# Tuning a minibinder against a stress-response A/B barrel protein

The surface this binder covers is a place where helices meet beta strands, with hydrophobic and charged side chains close together. It belongs to a stress-response A/B barrel domain-containing protein from Tremellales. All structures and binding effects described here come from computation, and none is a laboratory measurement.

Target sequence: MTIYHVVSFSTADATSLAEITKGLRALKTTCVKPDGKPYIKSLHGGSQTSKEGRDHGMQVAFILEFENDEDLQYYLFTDEVHDQFKTKAGKEYQATGVVVLDFEDGVYPS

Starting binder, with 75 residues and four helices: QSEAEDAFVRLFKRSKRRVVREAMRTPEGRRLMRTREGKRAIERAVREGLAAHPDAFAGLSQARIEFLIAIMLYA

Modelled complex:
Amino acid sequence: MTIYHVVSFSTADATSLAEITKGLRALKTTCVKPDGKPYIKSLHGGSQTSKEGRDHGMQVAFILEFENDEDLQYYLFTDEVHDQFKTKAGKEYQATGVVVLDFEDGVYPS
Amino acid sequence: QSEAEDAFVRLFKRSKRRVVREAMRTPEGRRLMRTREGKRAIERAVREGLAAHPDAFAGLSQARIEFLIAIMLYA
């Protein structure tokens, strides 16, 4: 079942925002399984542009698509490239806020 | 980048690697990690490992600690 991982960030300044954006966008091609194959099915994102005041300070958002939950778990807990990105986001890129949502495509509350 | 943050991140990553390795040791552990309950259990275990090193929290606000945990586990 397709899984979507939605993540958004706020950062301390424009340089930090550009760096976290570049770092996350690179994961589409740099995150690979041990066999060297990329496993992030799609990655979309962009600057937050809504004007209604309901963005909670988030400045950039991304939607990552995984073919299944096993790939999401690998991304979250095993992939060393992603682990390095998360460390940089917290320390070097001066991320100041994060929102994470995961959902399975087509699954809604009953 | 403060020395406190560097120490926290280093200890966090060590605790996370240990906890994830143990959880992935068995098929049951690997299956549990995919659930919300399993993810909460992983976070709880990681925090318990950090609590053994109270100096890791010195000089960090609670808000900063919670943010770093969120980003390093879930982003």

Each trial edits the binder and is compared with the running best, which is initially the starting design.

## The binder's C-terminus and middle helices

What is the verdict on K39L + A75I: a help, a hindrance, or neither for binding? A predicted hindrance. Leucine in binder helix 3 still touches target Phe77 but cannot make the lysine's hydrogen bond to target Gln73. At the binder's C-terminus, isoleucine adds contact with target Val7, Phe85 and Lys86, yet the pair loses overall.

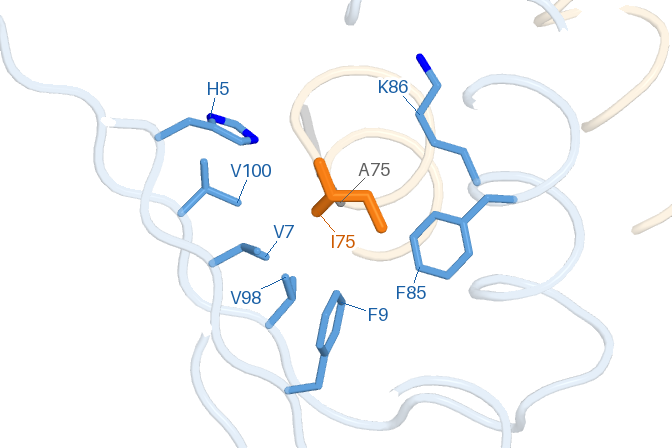
A75I near target His5, Val7 and Phe9, with the old side chain gray, the new one orange and target residues blue. Dashes in these pictures mark polar contacts in a single prediction; the description keeps to bonds found in a majority of the models.

Would L32A + R34S + K39R be a gain or a loss? Neither one, as modelled. Binder position 32 makes no lasting contact either way. Binder Ser34 replaces a salt bridge to target Asp69 with a hydrogen bond, while binder Arg39 leaves target Gln73 and Phe77 to pair with Asp69 and Asp102. These exchanges may cancel.

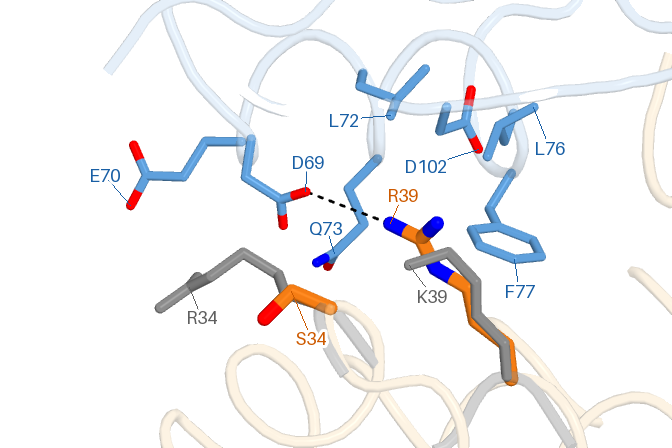
K39R and R34S near target Asp69, Gln73 and Asp102.

If R64I + L73I + A75T were the only difference from the running best, would binding remain the same? No, it is predicted to fall sharply, and the binder finds no reliable placement. Arg64, in binder helix 4, normally hydrogen-bonds to the backbone of target Gly90 and Ala95. An isoleucine side chain cannot, though the other edits may share the blame.

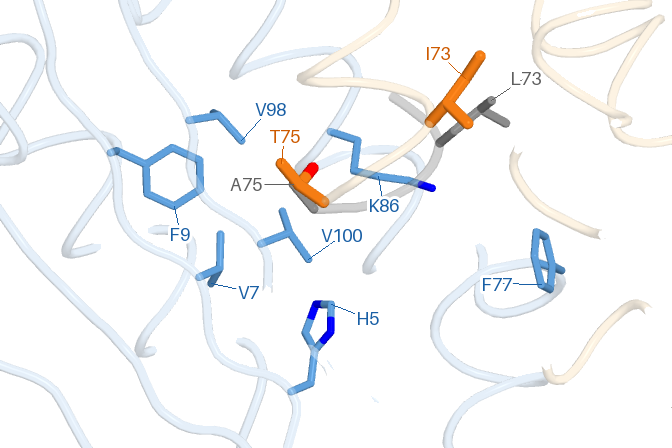
A75T and L73I near target Phe9, Phe77 and Lys86.

Does M72L help binding, hinder it, or neither? Neither, really, in the prediction. Binder residue 72 hydrogen-bonds to target Lys86 through its backbone, which probably explains why leucine serves as well as methionine.

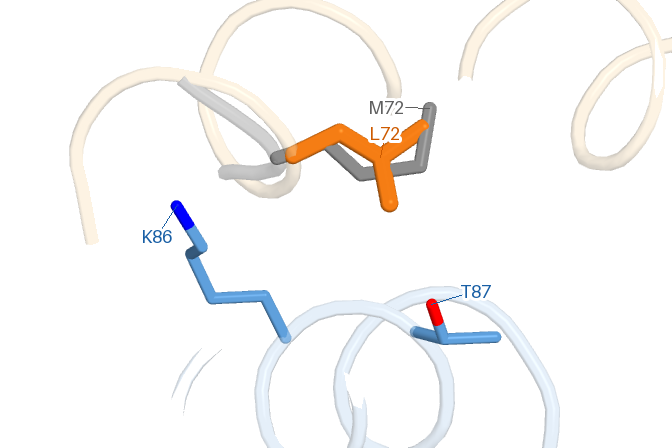
M72L beside target Lys86 and Thr87.

Is D6Y + K16D + A75Q a gain or a loss? A large predicted loss, leaving the binding arrangement uncertain. The edits remove the charges behind binder helix 1's salt bridges from Asp6 to target Lys91 and from Lys16 to target Asp83. They also put a polar glutamine where alanine meets target Phe9. Any of these could matter.

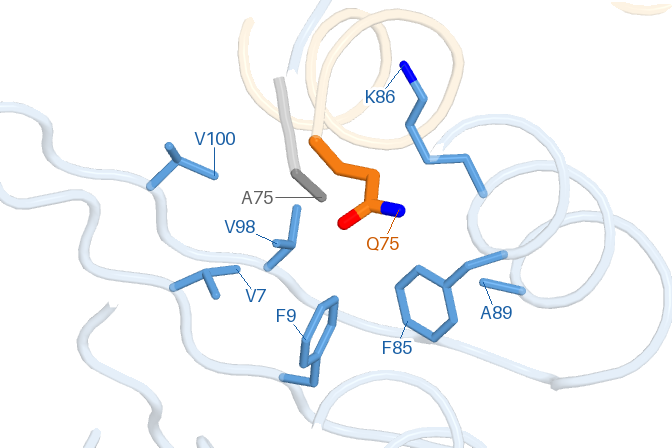
A75Q near target Val7, Phe9 and Phe85.

## Helix 4 and the target's strands

With Q1W + I71Y as the only difference, would binding stay the same? Yes, it is expected to stay about level. Binder Trp1 lies against target Thr87, Gly90 and Lys91, and binder Tyr71 adds hydrogen bonds to the backbone of target Lys86 and Gly90. Contacts made by binder Val9, Lys16 and Arg34 disappear, perhaps offsetting these additions.

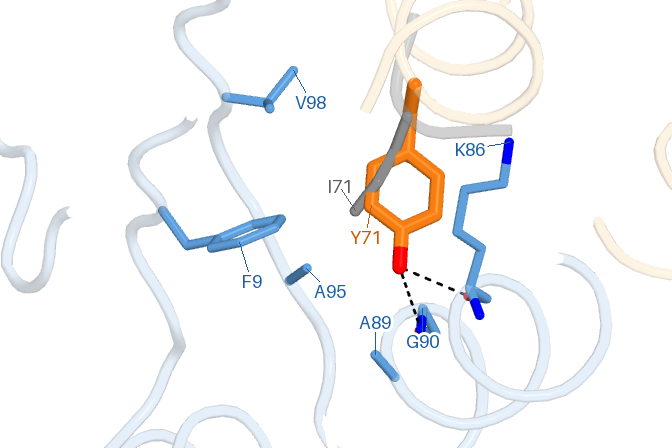
I71Y among target Phe9, Lys86, Gly90 and Val98.

How should F67L be judged: help, hindrance, or neither? A large predicted help, and it becomes the running best. In binder helix 4, leucine keeps the phenylalanine's contact with target strand residues Thr96, Gly97 and Val98 but lets go of Ala95. Binder Ile71 shifts from target Phe9 and Ala89 to Lys86 and Val98. The smaller side chain may let the helix sit more comfortably against the strand.

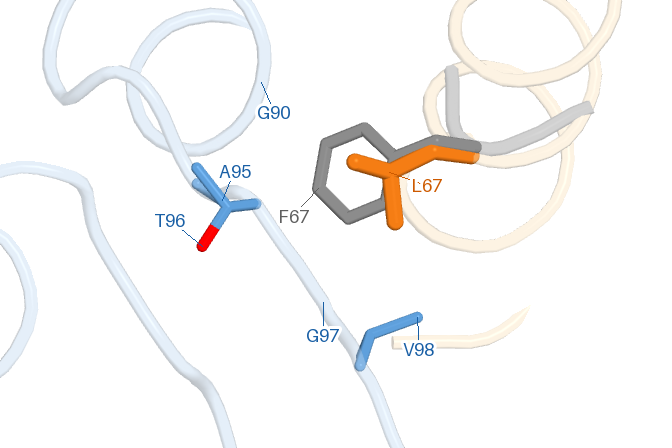
F67L beside target Ala95, Thr96, Gly97 and Val98.

Would R64V + A70M + L73S bring a gain or a loss? A heavy computed loss, with no dependable model of the complex. Binder Ala70 and Leu73 only graze the target, whereas valine removes the arginine that bonds to its backbone. That makes R64V a suspect, although the others could disturb the binder's own fold.

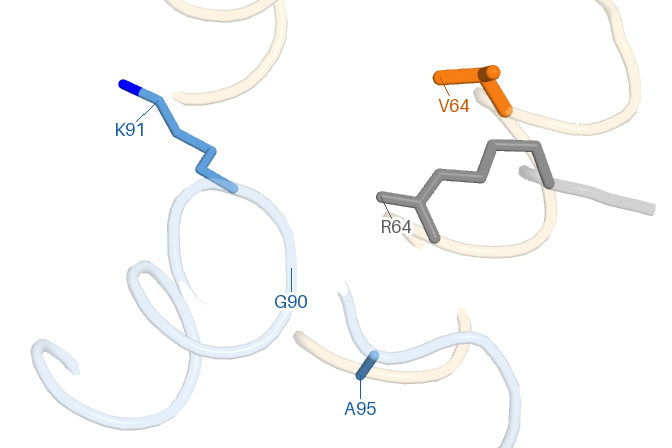
R64V near target Gly90, Lys91 and Ala95.

## Around target Phe77 and Lys91

If only Q1S + M33F changed, would binding remain the same? No, it is predicted to increase, and both edits are carried forward. At the binder's N-terminus, serine touches target Lys91, which the glutamine no longer does in the running best. In binder helix 2, phenylalanine keeps methionine's contact with target Phe77, a natural partner for an aromatic ring, and also engages Gln73. Binder Lys39 loses its hydrogen bond to that glutamine. Neither edit can take sole credit.

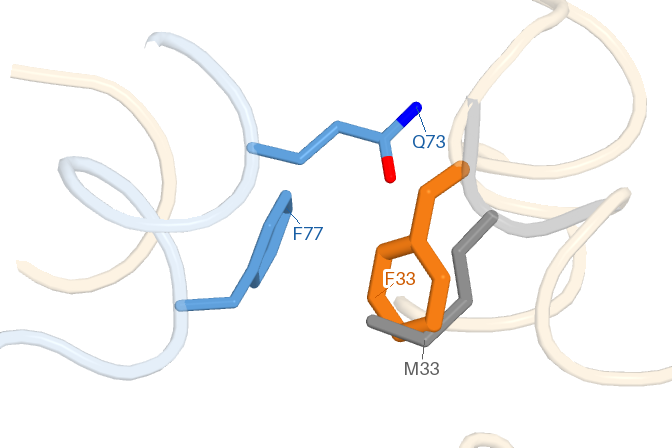
M33F beside target Gln73 and Phe77.

What is the verdict on E5W + K39V? A major hindrance, as modelled. In binder helix 1, tryptophan trades glutamate's hydrogen bond to target Gln94 for contact with Thr87 and Lys91. Binder Ser1 and Val9 lose touch with that lysine, possibly crowded out by the ring. Binder Val39 retains the contact with target Phe77.

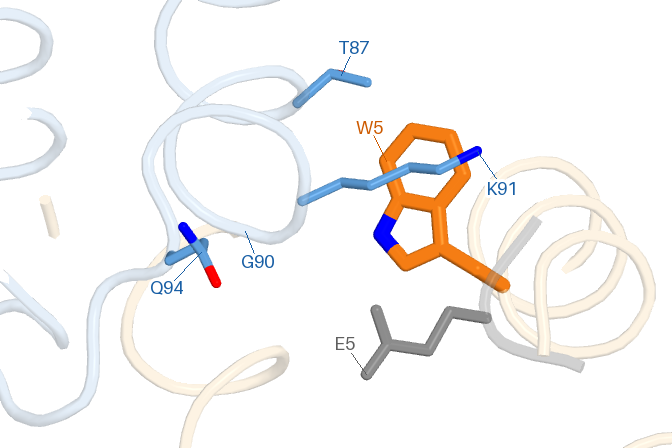
E5W near target Thr87, Lys91 and Gln94.

Would L68T + I71Q be a gain or a loss? A predicted loss. Binder Thr68 gives up leucine's contact with target Gly90. Binder Gln71 hydrogen-bonds to the backbone of target Lys86 but leaves Val98, and binder Arg64 loses its bond to target Gly90. This face of helix 4 seems to need its hydrophobic bulk.

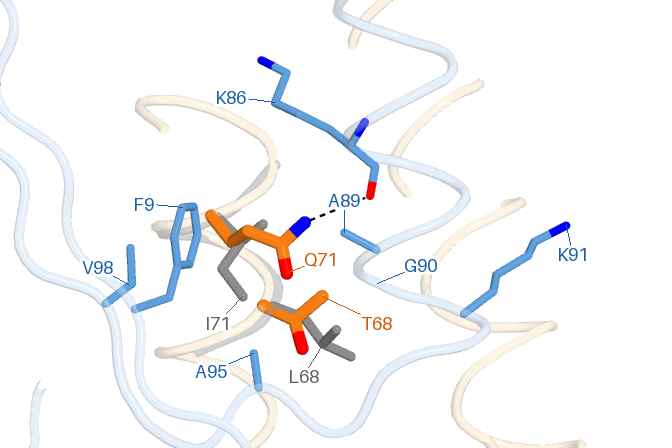
I71Q and L68T near target Lys86, Gly90 and Val98.

Would binding hold steady under D6E + I71L? No, it is expected to drop steeply. Binder Glu6 preserves the salt bridge to target Lys91, though binder Ser1 loses contact there. Binder Leu71 keeps target Val98 but leaves Lys86 for Phe9, Ala89 and Ala95. Both edits are chemically mild, and the contacts do not clearly explain so large a drop.

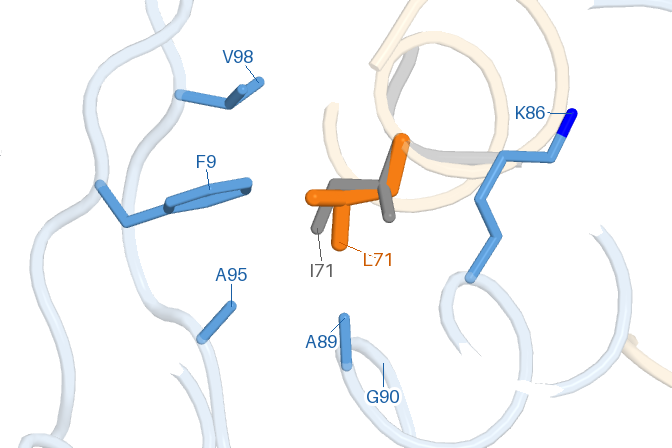
I71L among target Phe9, Lys86, Ala89 and Val98.

## The interface rim and its neighbours

Is M24L + R34S + A52P a help, a hindrance, or neither? A predicted help, and all three edits join the running best. Binder positions 24 and 34 only brush target Thr78 and Asp69, respectively, before and after, and loop position 52 makes no lasting contact. Binder Tyr74 even loses target Val100. The contacts do not account for this gain.

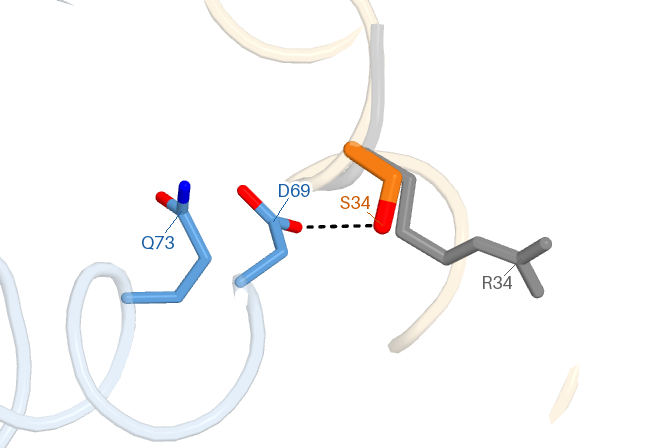
R34S near target Asp69 and Gln73.

Does F33G + L67M amount to a gain or a loss? A computed loss. Binder Gly33 makes a backbone hydrogen bond to target Gln73 but has no side chain to cover Phe77, and binder Met67 lacks leucine's contact with target Val98. The lost packing apparently outweighs additions such as a salt bridge from binder Lys39 to target Asp102.

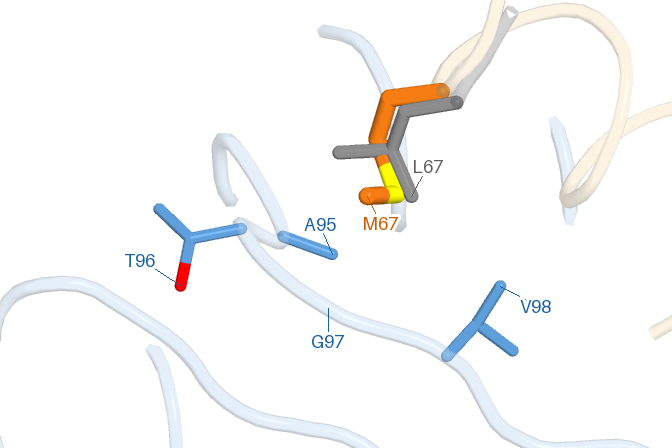
L67M beside target Thr96, Gly97 and Val98.

If K39H + L73E were the only difference, would binding be unchanged? No, it is predicted to weaken greatly, with no trustworthy placement. Histidine may be too short to reach target Gln73 as binder Lys39 does in the running best. Glutamate brings a charge close to hydrophobic target Leu76 and Phe77, which may also be costly.

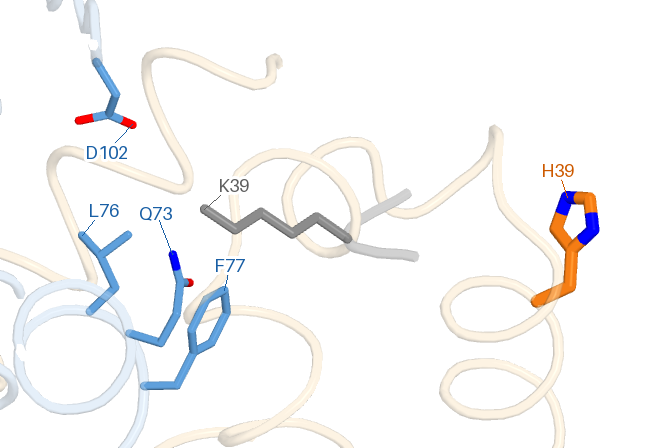
K39H, with the variant laid onto the earlier design's pose, near target Gln73, Phe77 and Asp102.

Would F33L + R64D + I71F help, hinder, or do neither? It would hinder greatly, in the prediction. Binder Leu33 keeps target Phe77 but loses Gln73. Binder Asp64 makes none of arginine's backbone hydrogen bonds, and binder Phe71 leaves target Lys86 for Phe9, Ala89 and Ala95. Binder Ala75 loses target Phe9, perhaps displaced by the new ring.

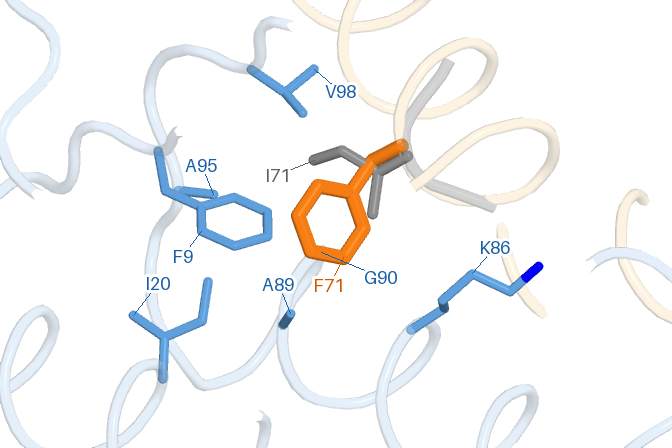
I71F among target Phe9, Ala89, Ala95 and Val98.

Is S1Q + E5D + F33P a gain or a loss? A large modelled loss. Binder Gln1 loses touch with target Lys91, and the shorter binder Asp5 no longer bonds to target Gln94. Binder Pro33 still meets target Gln73 and Phe77, but proline may distort helix 2.

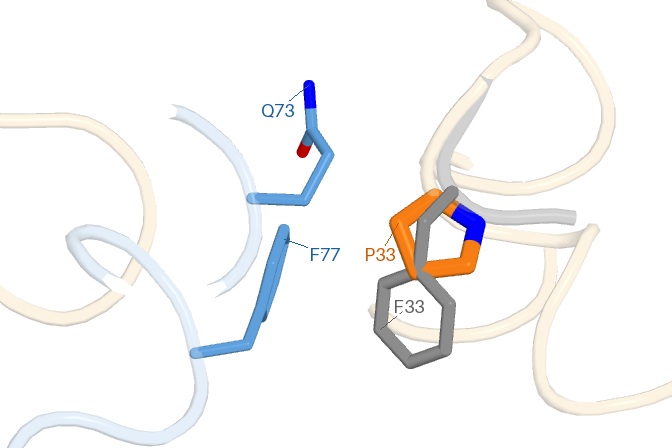
F33P beside target Gln73 and Phe77.

With only V20Q + F33M + L67F changed, would binding remain the same? No, it is expected to decrease sharply, and the complex cannot be modelled with confidence. Glutamine replaces the binder's hydrophobic Val20 beside target Phe77, while the other edits restore starting residues. L67F reverses an edit predicted to help on its own, so it probably contributes.

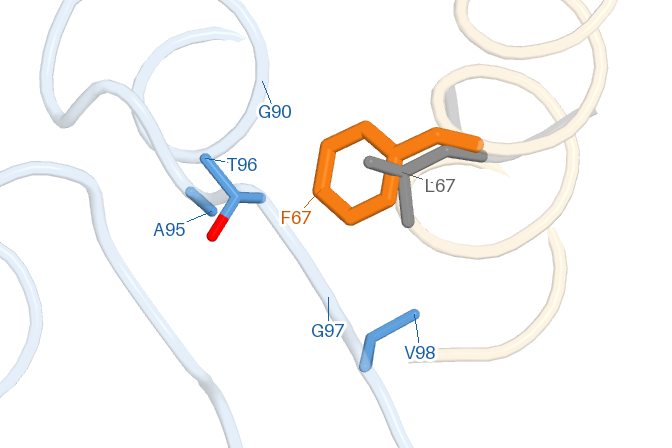
L67F beside target Ala95, Thr96, Gly97 and Val98.

What is the verdict on S1E: help, hindrance, or neither? A predicted hindrance. Although glutamate might seem a good partner for target Lys91, it forms no lasting contact, and the serine's contact with that lysine is lost. An opposite charge on a loose terminus does not guarantee a salt bridge.

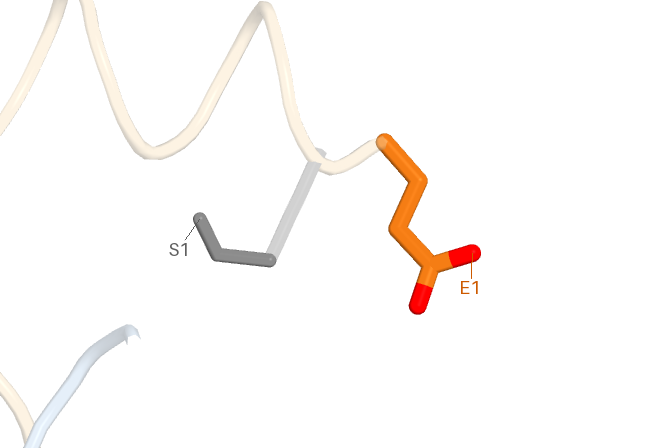
S1E, with the old binder laid onto the new pose and no target residue close enough to be drawn.

## What this target wants from a binder

The overall best design carries Q1S + M24L + M33F + R34S + A52P + F67L. It is predicted to bind far better than the start, with a confidently modelled interface.

Final binder sequence: SSEAEDAFVRLFKRSKRRVVREALRTPEGRRLFSTREGKRAIERAVREGLAPHPDAFAGLSQARIELLIAIMLYA

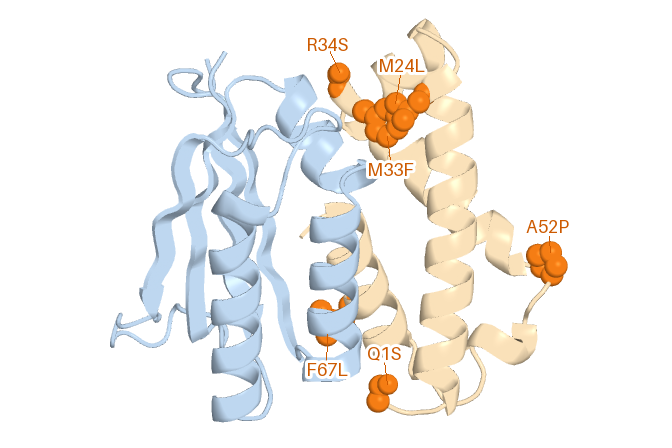
The whole final complex, with the target pale blue, the binder pale orange and side chains that differ from the start as orange spheres.

The clearest preference in the predictions is leucine over phenylalanine at binder position 67, against target Thr96, Gly97 and Val98. Nearby, they favor keeping the binder's hydrophobic Leu68 and Ile71, a small Ala75 by target Phe9, and Arg64 to donate hydrogen bonds to the target's backbone. Binder position 72 accepts methionine or leucine.

Around target Phe77 and Gln73, the favored binder residues are a hydrophobic Val20, an aromatic Phe33 and a long, positive Lys39, though arginine at 39 is tolerated in one combination. At the binder's N-terminal end, the predictions favor Ser1 and Asp6 beside target Lys91, Glu5 for target Gln94, and Lys13 and Lys16 for target Asp83.

They disfavor glutamate at binder position 1, and every trial that replaces binder Arg64, Leu73 or Ala75 fares worse. Those replacements always come with other edits, so their individual costs remain uncertain. Extra contacts alone are a poor guide, since bulkier side chains often add some here without improving predicted binding.